# Side-chain swaps in an antibody against a transcriptional regulator protein

The target was a transcriptional regulator protein: MGHSQLEKQKTHERIVTLAAKRLREEGLEGIGVADLMKEAGLTVGGFYKHFASRDELVAEAVQAAVEGQRRQMQERGIDPADVSLTDYAENYLGAFHRDHCGDGCAYAALTADIARSGETVRTIATEGMRKNIETMTARMPQADAAEARRNALIATCLMAGAVGLARAANDEALSDELLEAARSFMKELANGNGT

The starting antibody Fv, numbered sequentially along each chain: VH: QVQLQQSGPRLVRPSQTLSLTCAISGDSINSARHAWNWIRQSPSRGLEWLGYTQDGLFTYNDYAVSVKSRITVNPDTSRNQFTLQLNSVTPEDTALYYCARQDLRSKFDYWGQGTLVTVSS VL: QSALTQPASVSGSPGQSITISCTGTSSDIKYYNSVSWYQQHPDKAPKVLLYYVNRRPSGVSSRFSGSKSGNTASLTISGLQAEDQADYHCSSRTSNNQWVFGGGTKLTVL

This is the structural model for those sequences.
Amino acid sequence: MGHSQLEKQKTHERIVTLAAKRLREEGLEGIGVADLMKEAGLTVGGFYKHFASRDELVAEAVQAAVEGQRRQMQERGIDPADVSLTDYAENYLGAFHRDHCGDGCAYAALTADIARSGETVRTIATEGMRKNIETMTARMPQADAAEARRNALIATCLMAGAVGLARAANDEALSDELLEAARSFMKELANGNGT
Amino acid sequence: QVQLQQSGPRLVRPSQTLSLTCAISGDSINSARHAWNWIRQSPSRGLEWLGYTQDGLFTYNDYAVSVKSRITVNPDTSRNQFTLQLNSVTPEDTALYYCARQDLRSKFDYWGQGTLVTVSS
Amino acid sequence: QSALTQPASVSGSPGQSITISCTGTSSDIKYYNSVSWYQQHPDKAPKVLLYYVNRRPSGVSSRFSGSKSGNTASLTISGLQAEDQADYHCSSRTSNNQWVFGGGTKLTVL
Repeated sequence: MGHSQLEKQKTHERIVTLAAKRLREEGLEGIGVADLMKEAGLTVGGFYKHFASRDELVAEAVQAAVEGQRRQMQERGIDPADVSLTDYAENYLGAFHRDHCGDGCAYAALTADIARSGETVRTIATEGMRKNIETMTARMPQADAAEARRNALIATCLMAGAVGLARAANDEALSDELLEAARSFMKELANGNGT
Repeated sequence: QVQLQQSGPRLVRPSQTLSLTCAISGDSINSARHAWNWIRQSPSRGLEWLGYTQDGLFTYNDYAVSVKSRITVNPDTSRNQFTLQLNSVTPEDTALYYCARQDLRSKFDYWGQGTLVTVSS
Repeated sequence: QSALTQPASVSGSPGQSITISCTGTSSDIKYYNSVSWYQQHPDKAPKVLLYYVNRRPSGVSSRFSGSKSGNTASLTISGLQAEDQADYHCSSRTSNNQWVFGGGTKLTVL
């Protein structure tokens, strides 16, 4: 790859990364091409060198957001398969994930937006959801496969829901209580009976 | 018991980078619950929060608006410590610098001993 | 200078109760329960006394209590003792994930 092609690829990835952060902060309708390009230090004309449309950018940004936490682990040399249920739950249900929605789980930030979106975005999100549930199932301590999958589905709903509700609460003690309750339940689940 | 031990230079020249280190014992820097902060204190400004790193499976940072363009707080997992880098210092950056552990977003519950840093030529 | 305003000094006699105020210039105290209080003796690091307005960490005397009304938080020290002579700082988190401190209050025990 030549130098100018490498610089174009780096710029493209920077635009997508910024858009993925903005999506999670402001929702799917929160991306304005002009504002995004200004924030990236680029012109609006420069946008069309990378993307045919806003919808193309949104699709790439949703893909990046859905893969974001898995990619971050890999970049840090952490194999997602080696992360225990307890460690994952403690980190996911942490105050800092709640407070940095632009850098966090796409589903905690965007599930309602995705439900109102078109088929391209919903397809990307569904595939990411399937991968997340498979990874969560592998973390479950239950020997019975059907029980492990059922608990993974419940945990996925609980964790994304708890973060979403904790973000909505402006009472900081209540917000922290929601996260603590979910962490306590996940600790019980990781121990095979939770009690 | 948690202890935070600070180290670093006490004199820095203007325009240079101030670098401080905080070593953690009795706890792990890789904490989903705790963030690792720098807070400074001067007669003119009182206590002033500078920023943090939180380094679990993911890394999160926030920095005070007043220094955001000049500050970096980095975890060092292998040494169980974290650092402050503050670029382009001026005499206004002269202060007693503390590292502190933040529990969730509720409080700073453990503090280092403090390092008085003077910025002058 | 600070988004949180504290009186510069307060005084009291042993056995009395005193109250230190912390008033925000924004509505952060009014809408959020993020206020914490720190005691600082000379040449020592601050020590947390209260968090979430009125909660005490383990090991902190029940003589220290907290409250808020509107955009003002209050620290009350009952049964004042000589060792309570120190600086007291309030802190709050803002809606943009910043931490701010008050200017501090010097308590003198007469």

All structures and changes in binding described here were computed, not measured.

## Heavy-chain Y60K and Q102Y

Lysine replaced heavy-chain Y60, which lay against target F96, H97 and H100, and tyrosine replaced Q102, which grazed F96. The variant scored far below the starting design, which remained the template for further swaps. It could not be placed reliably on the target, so the cause was uncertain, though lost aromatic packing may have contributed.

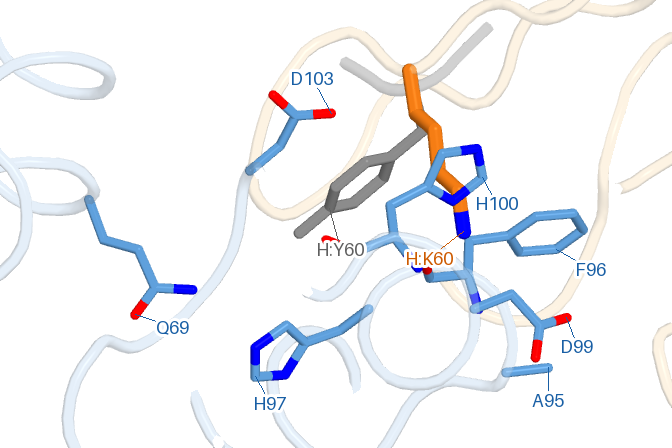
Heavy-chain Y60K overlaid on the template's pose near target F96, H97 and H100, with the old side chain gray, the new one orange and target residues blue. The close-ups each come from a single predicted structure, whose polar contacts are dashed; some don't hold up in repeat predictions, and the text doesn't count them.

## Heavy-chain H34W, F58S and T59D

Before these swaps, heavy-chain H34 brushed target F96, F58 rested on Q69, Q72 and M73, and T59 hydrogen-bonded to R76. The combination was predicted to be severely damaging. Again, no dependable pose emerged to show which swap mattered.

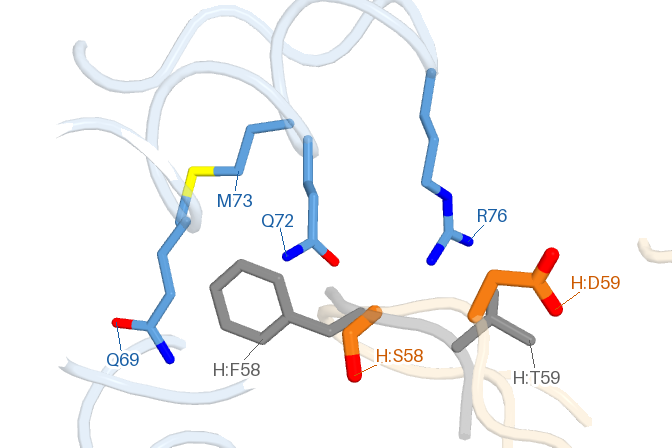
Heavy-chain F58S and T59D overlaid on the template's pose near target Q69, Q72, M73 and R76.

## Heavy-chain A35W and light-chain R93N

Heavy-chain A35, which touched target F96, became tryptophan, while light-chain R93, salt-bridged to target E172, became asparagine. This variant was predicted to bind far worse. Its placement was uncertain, leaving crowding at F96 only a possible explanation.

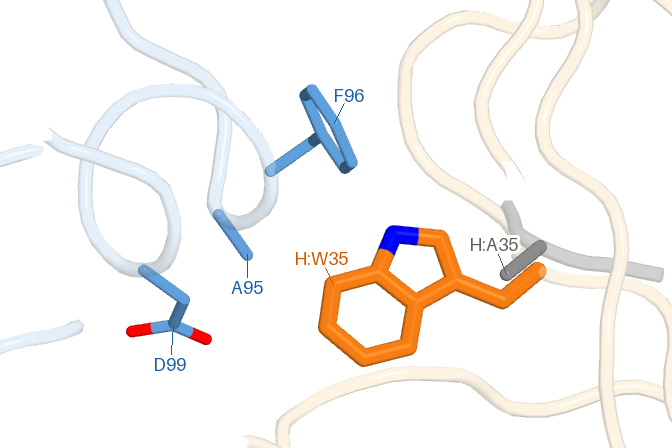
Heavy-chain A35W beside target A95, F96 and D99.

## Heavy-chain L104Q, light-chain N33S and R93I

Heavy-chain L104 had skimmed target A95, F96 and D176. Light-chain N33 had grazed target D171 and E172, and R93 had paired with E172. With all three swapped, the modelled interaction got stronger, and the variant became the template.

Heavy-chain Q104 settled against A95, while light-chain S33 made only faint contacts and I93 none that lasted. Glutamine may have suited the partly polar surroundings, but the contacts did not clearly explain a gain despite the lost salt bridge.

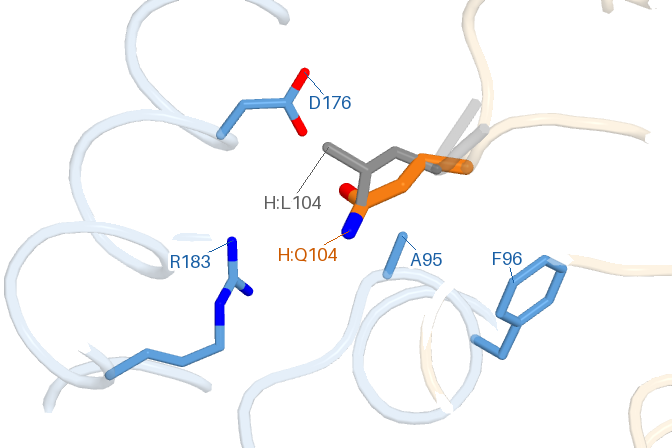
Heavy-chain L104Q among target A95, F96, D176 and R183.

## Heavy-chain D55S, G56E and L57E

All three heavy-chain residues held target R76, D55 by a salt bridge and the others through backbone hydrogen bonds. L57 also nestled against target V83, Y88 and N91. The variant was expected to be a much weaker binder.

S55 offered R76 only a hydrogen bond, E57 lost V83 and N91, and neighboring heavy-chain F58 left target Q72 and M73. Putting charge into a largely hydrophobic patch was probably costly.

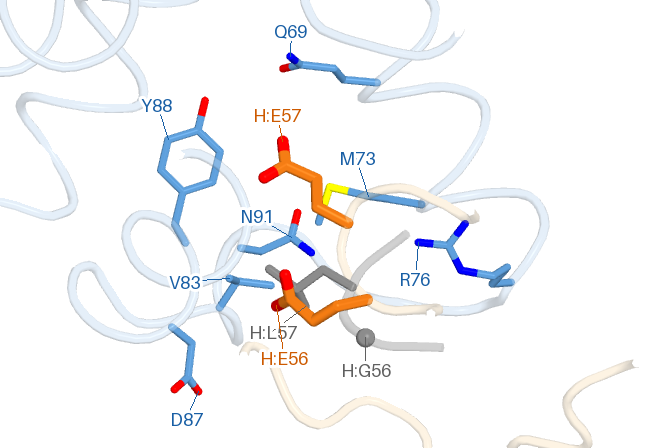
Heavy-chain L57E and G56E near target R76, V83, Y88 and N91.

## Heavy-chain Y60A and light-chain N97G

These swaps trimmed heavy-chain Y60, which covered target F96, H97 and H100, and light-chain N97, which hydrogen-bonded to the backbone of target D99. The variant scored below the template. A60 reached only H100 and G97 made no lasting contact, so either loss could have been responsible.

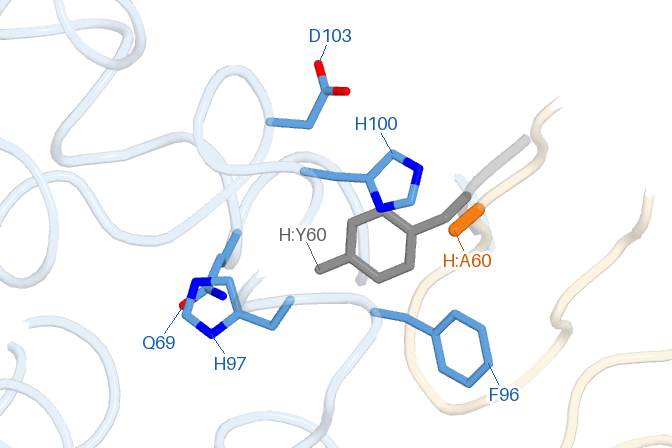
Heavy-chain Y60A beside target F96, H97 and H100.

## Heavy-chain Q54H and light-chain N97K

Histidine replaced heavy-chain Q54 against target F96, and lysine replaced light-chain N97 at the backbone of target D99. The pair was predicted to be advantageous and joined the template.

H54 still touched F96, while K97 formed salt bridges with target D99 and E172. A positive charge plausibly suited these acids despite nearby target R98, although the histidine may also have helped.

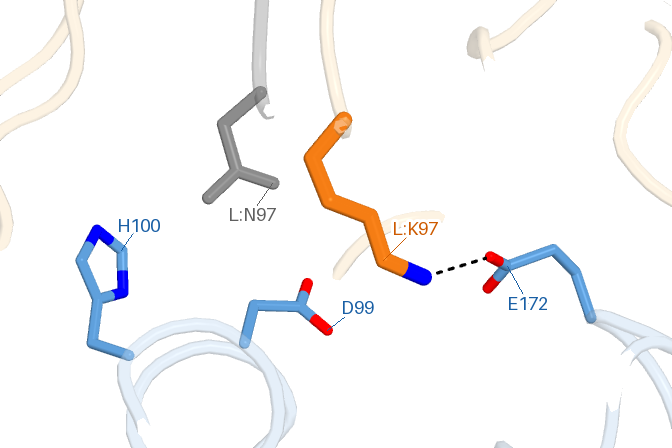
Light-chain N97K with target D99, H100 and E172.

## Heavy-chain D55N and light-chain Y31A

Heavy-chain D55, salt-bridged to target R76, became asparagine, and light-chain Y31, resting on target N170, became alanine. Predicted binding hardly changed, and the template was kept. N55 hydrogen-bonded to R76 and A31 lost contact, suggesting that neither the charge nor the ring was essential.

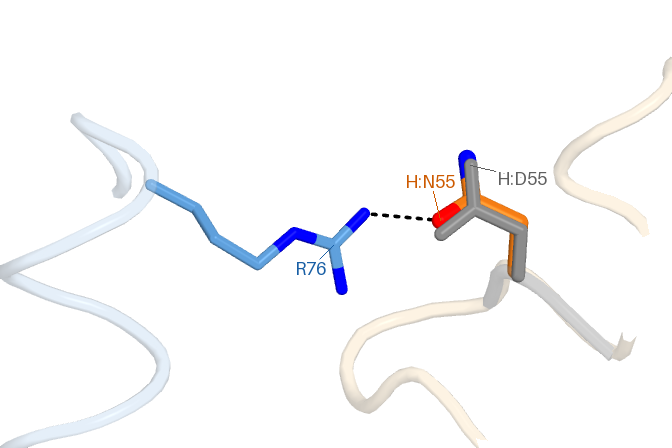
Heavy-chain D55N beside target R76.

## Heavy-chain Y52E and Y60L, light-chain Y31L

Three tyrosines were swapped. Heavy-chain Y52 and Y60 both touched target F96 and H100, with Y60 also reaching H97 and D103, while light-chain Y31 met target N170. The modelled interaction got weaker.

E52 only grazed F96, L60 kept just F96 and H100, and L31 had no stable partner. Since removing light-chain Y31 had been tolerated, the heavy-chain rings were the likelier loss.

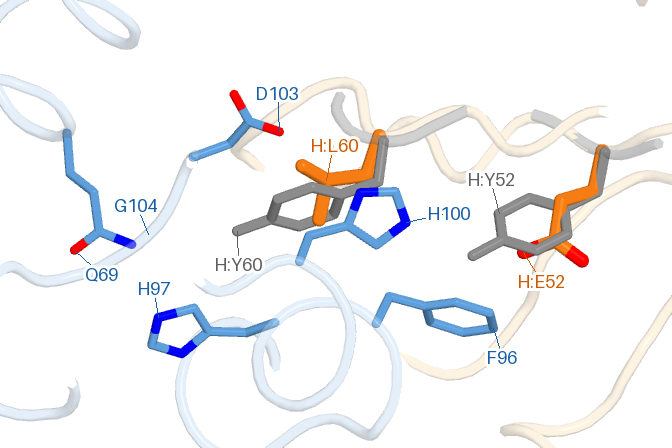
Heavy-chain Y60L and Y52E near target F96, H97, H100 and D103.

## Heavy-chain A32R, Y52T and H54W

In the template, heavy-chain A32 sat against target E90 and N91, Y52 against F96 and H100, and H54 against F96. Swapping all three was predicted to be highly damaging.

R32 gained a salt bridge to target D87 and W54 touched N91 and F96, but T52 lost the tyrosine's contacts. That loss, or the added bulk, may have outweighed the new charge pair.

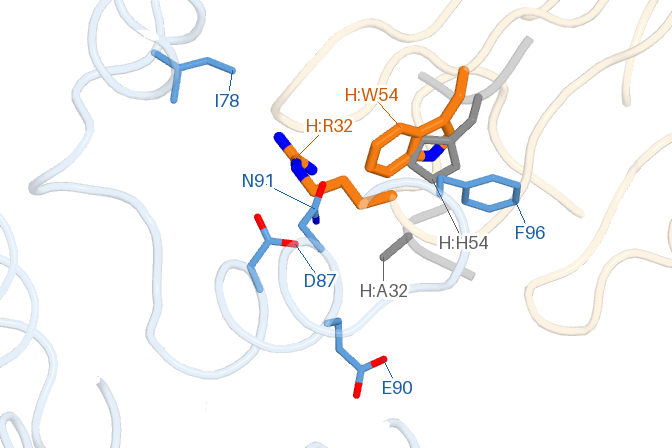
Heavy-chain A32R and H54W with target D87, E90, N91 and F96.

## Light-chain Y32G and I93K

Neither light-chain Y32 nor I93 touched the target consistently in this template. With glycine and lysine in their places, the variant was predicted to bind better, and both swaps were carried forward.

K93 formed salt bridges with target D99 and E172, while G32 merely brushed N170. Heavy-chain Q104 also gained a hydrogen bond to target R183. A second lysine probably complemented the acidic patch, though removing the tyrosine may have let the loops resettle.

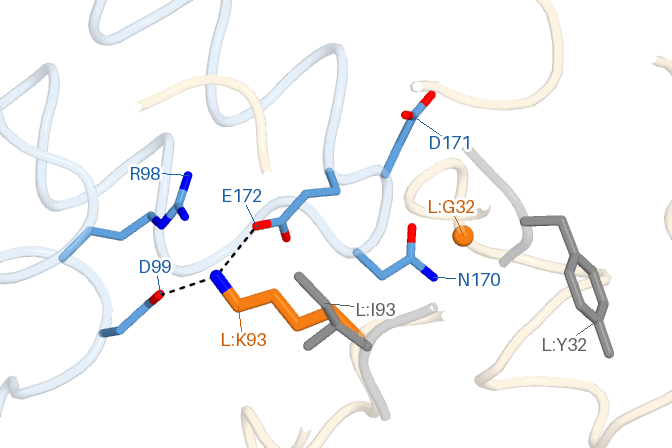
Light-chain I93K and Y32G near target D99, N170 and E172.

## Heavy-chain D103E and light-chain Y52E

Glutamate replaced both heavy-chain D103, which skimmed target F96, and light-chain Y52, which lay on target A173 and D176 and hydrogen-bonded to the latter. The result was expected to be a weaker binder. E103 found no stable partner, and E52 put negative charge beside D176, probably trading a hydrogen bond for repulsion.

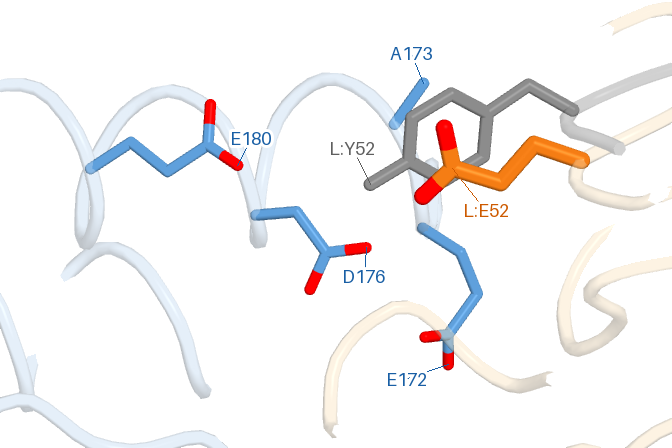
Light-chain Y52E near target A173 and D176.

## Heavy-chain A35G and light-chain S33N

Heavy-chain A35, against target F96, shrank to glycine. Light-chain S33, hydrogen-bonded to target D171 and the backbone of E172 and A173, reverted to asparagine. The swaps were predicted to be tolerated, without a gain, and were not kept. G35 still grazed F96 and N33 held D171, which apparently sufficed.

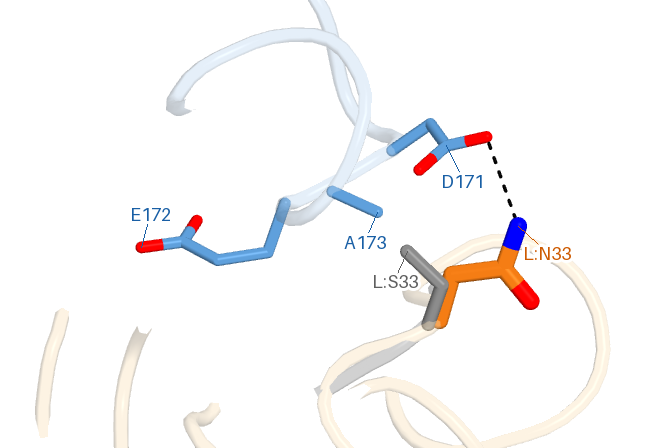
Light-chain S33N beside target D171, E172 and A173.

## Heavy-chain R33K and Q104E

Heavy-chain R33 had paired with target E90 while lying near the like-charged R183. Heavy-chain Q104 had hydrogen-bonded to target R183 and the A95 backbone. The variant scored about level with the template, which stayed.

K33 only brushed target F96, and E104 sat near the acidic target E180. The contacts did not explain why this cost so little.

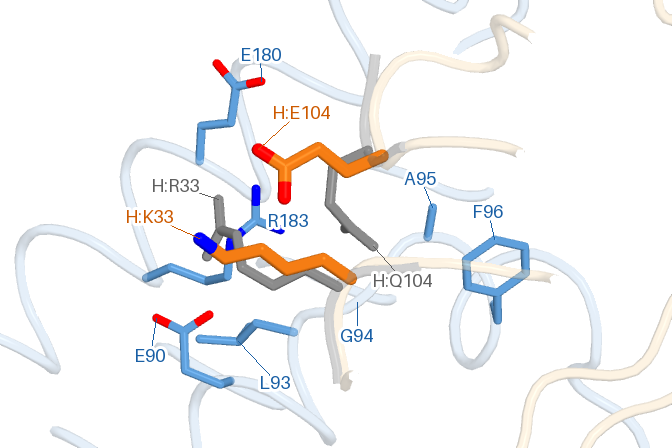
Heavy-chain Q104E and R33K among target E90, A95, E180 and R183.

## Heavy-chain H54V and light-chain K93H

Valine replaced heavy-chain H54 on target F96, and histidine replaced light-chain K93, the partner of target D99 and E172. The modelled interaction got much weaker.

V54 still touched F96, but H93 scarcely reached D99. A shorter, mostly neutral histidine was probably a poor substitute for lysine, although the valine's share could not be separated.

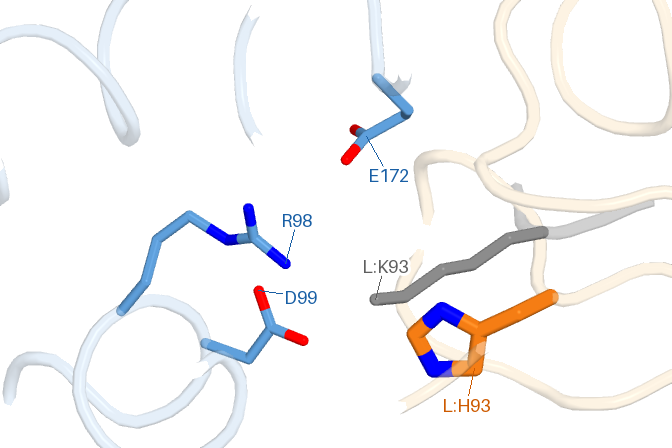
Light-chain K93H with target R98, D99 and E172.

## Light-chain Y52K and K97V

Light-chain Y52, which engaged target A173 and D176, became lysine, while K97, salt-bridged to target D99 and E172, became valine. The variant was predicted to bind worse.

V97 touched D99 but could form no salt bridges, and K52 made no lasting contact. Positive charge alone seemed unable to replace the tyrosine's fit against D176.

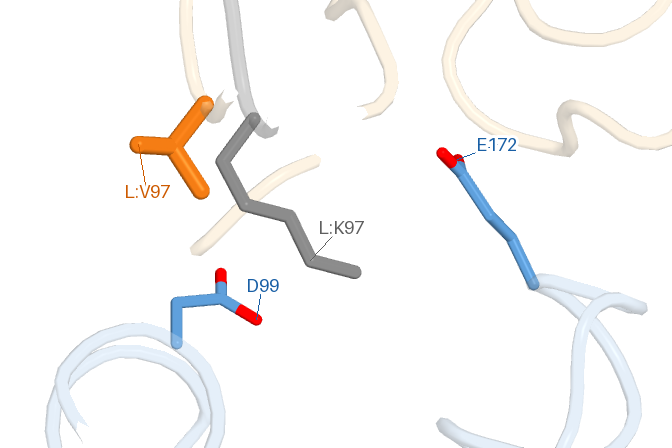
Light-chain K97V beside target D99 and E172.

## Heavy-chain A35Y, T59W and Q104V

Before these swaps, heavy-chain A35 touched target F96, T59 hydrogen-bonded to R76, and Q104 bonded to R183 and the A95 backbone. The variant scored far below the template.

Y35 gained hydrogen bonds to the backbone of A95 and F96, but W59 and V104 made only glancing contacts. Heavy-chain H54 also lost target F96, and Y60 lost H97, suggesting that the larger rings displaced their neighbors.

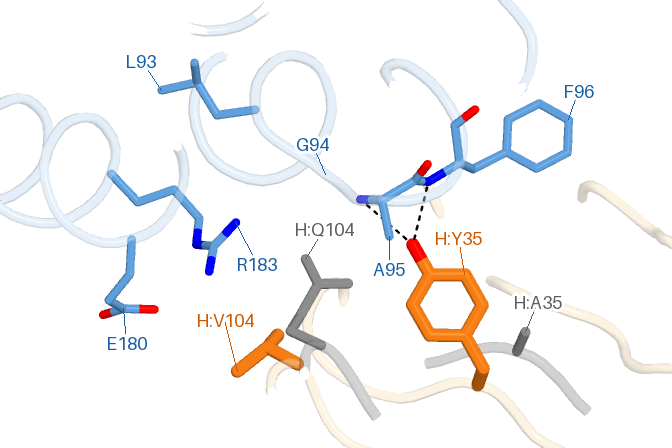
Heavy-chain Q104V and A35Y near target A95, F96 and R183.

## The final design

The best design carried heavy-chain Q54H and L104Q with light-chain Y32G, N33S, R93K (by way of isoleucine) and N97K. It was predicted to bind far better than the start, with a confidently modelled interface.

Its sequence: VH: QVQLQQSGPRLVRPSQTLSLTCAISGDSINSARHAWNWIRQSPSRGLEWLGYTHDGLFTYNDYAVSVKSRITVNPDTSRNQFTLQLNSVTPEDTALYYCARQDQRSKFDYWGQGTLVTVSS VL: QSALTQPASVSGSPGQSITISCTGTSSDIKYGSSVSWYQQHPDKAPKVLLYYVNRRPSGVSSRFSGSKSGNTASLTISGLQAEDQADYHCSSKTSNKQWVFGGGTKLTVL

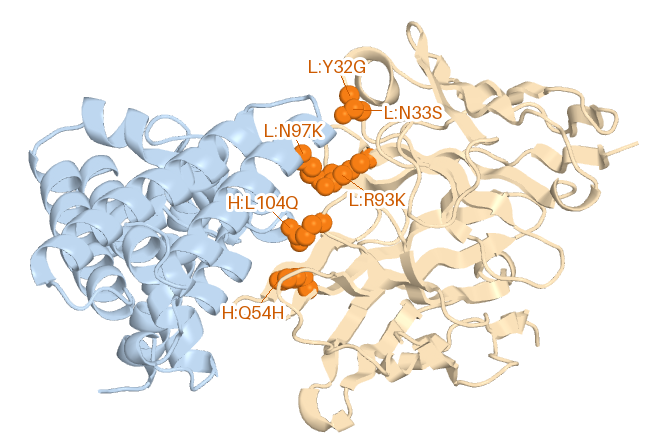
The final complex, with the target pale blue, the binder pale orange and side chains that differ from the start as orange spheres.

## What the predictions favored

Because swaps always came in groups, these preferences are inferences. Around target F96 and H100, the predictions favored tyrosines at heavy-chain 52 and 60, histidine at 54 and a small residue at 35. They also favored hydrophobic heavy-chain L57 and F58 against the patch containing target M73, V83 and Y88, with hydrogen-bonding side chains at heavy-chain 55 and 59 for target R76.

On the acidic side, they favored lysines at light-chain 93 and 97 facing target D99 and E172, and tyrosine at light-chain 52 against target D176. They argued against removing those lysines or the central aromatic rings, adding bulk at heavy-chain 35, and placing acids at heavy-chain 57 or at position 52 of either chain.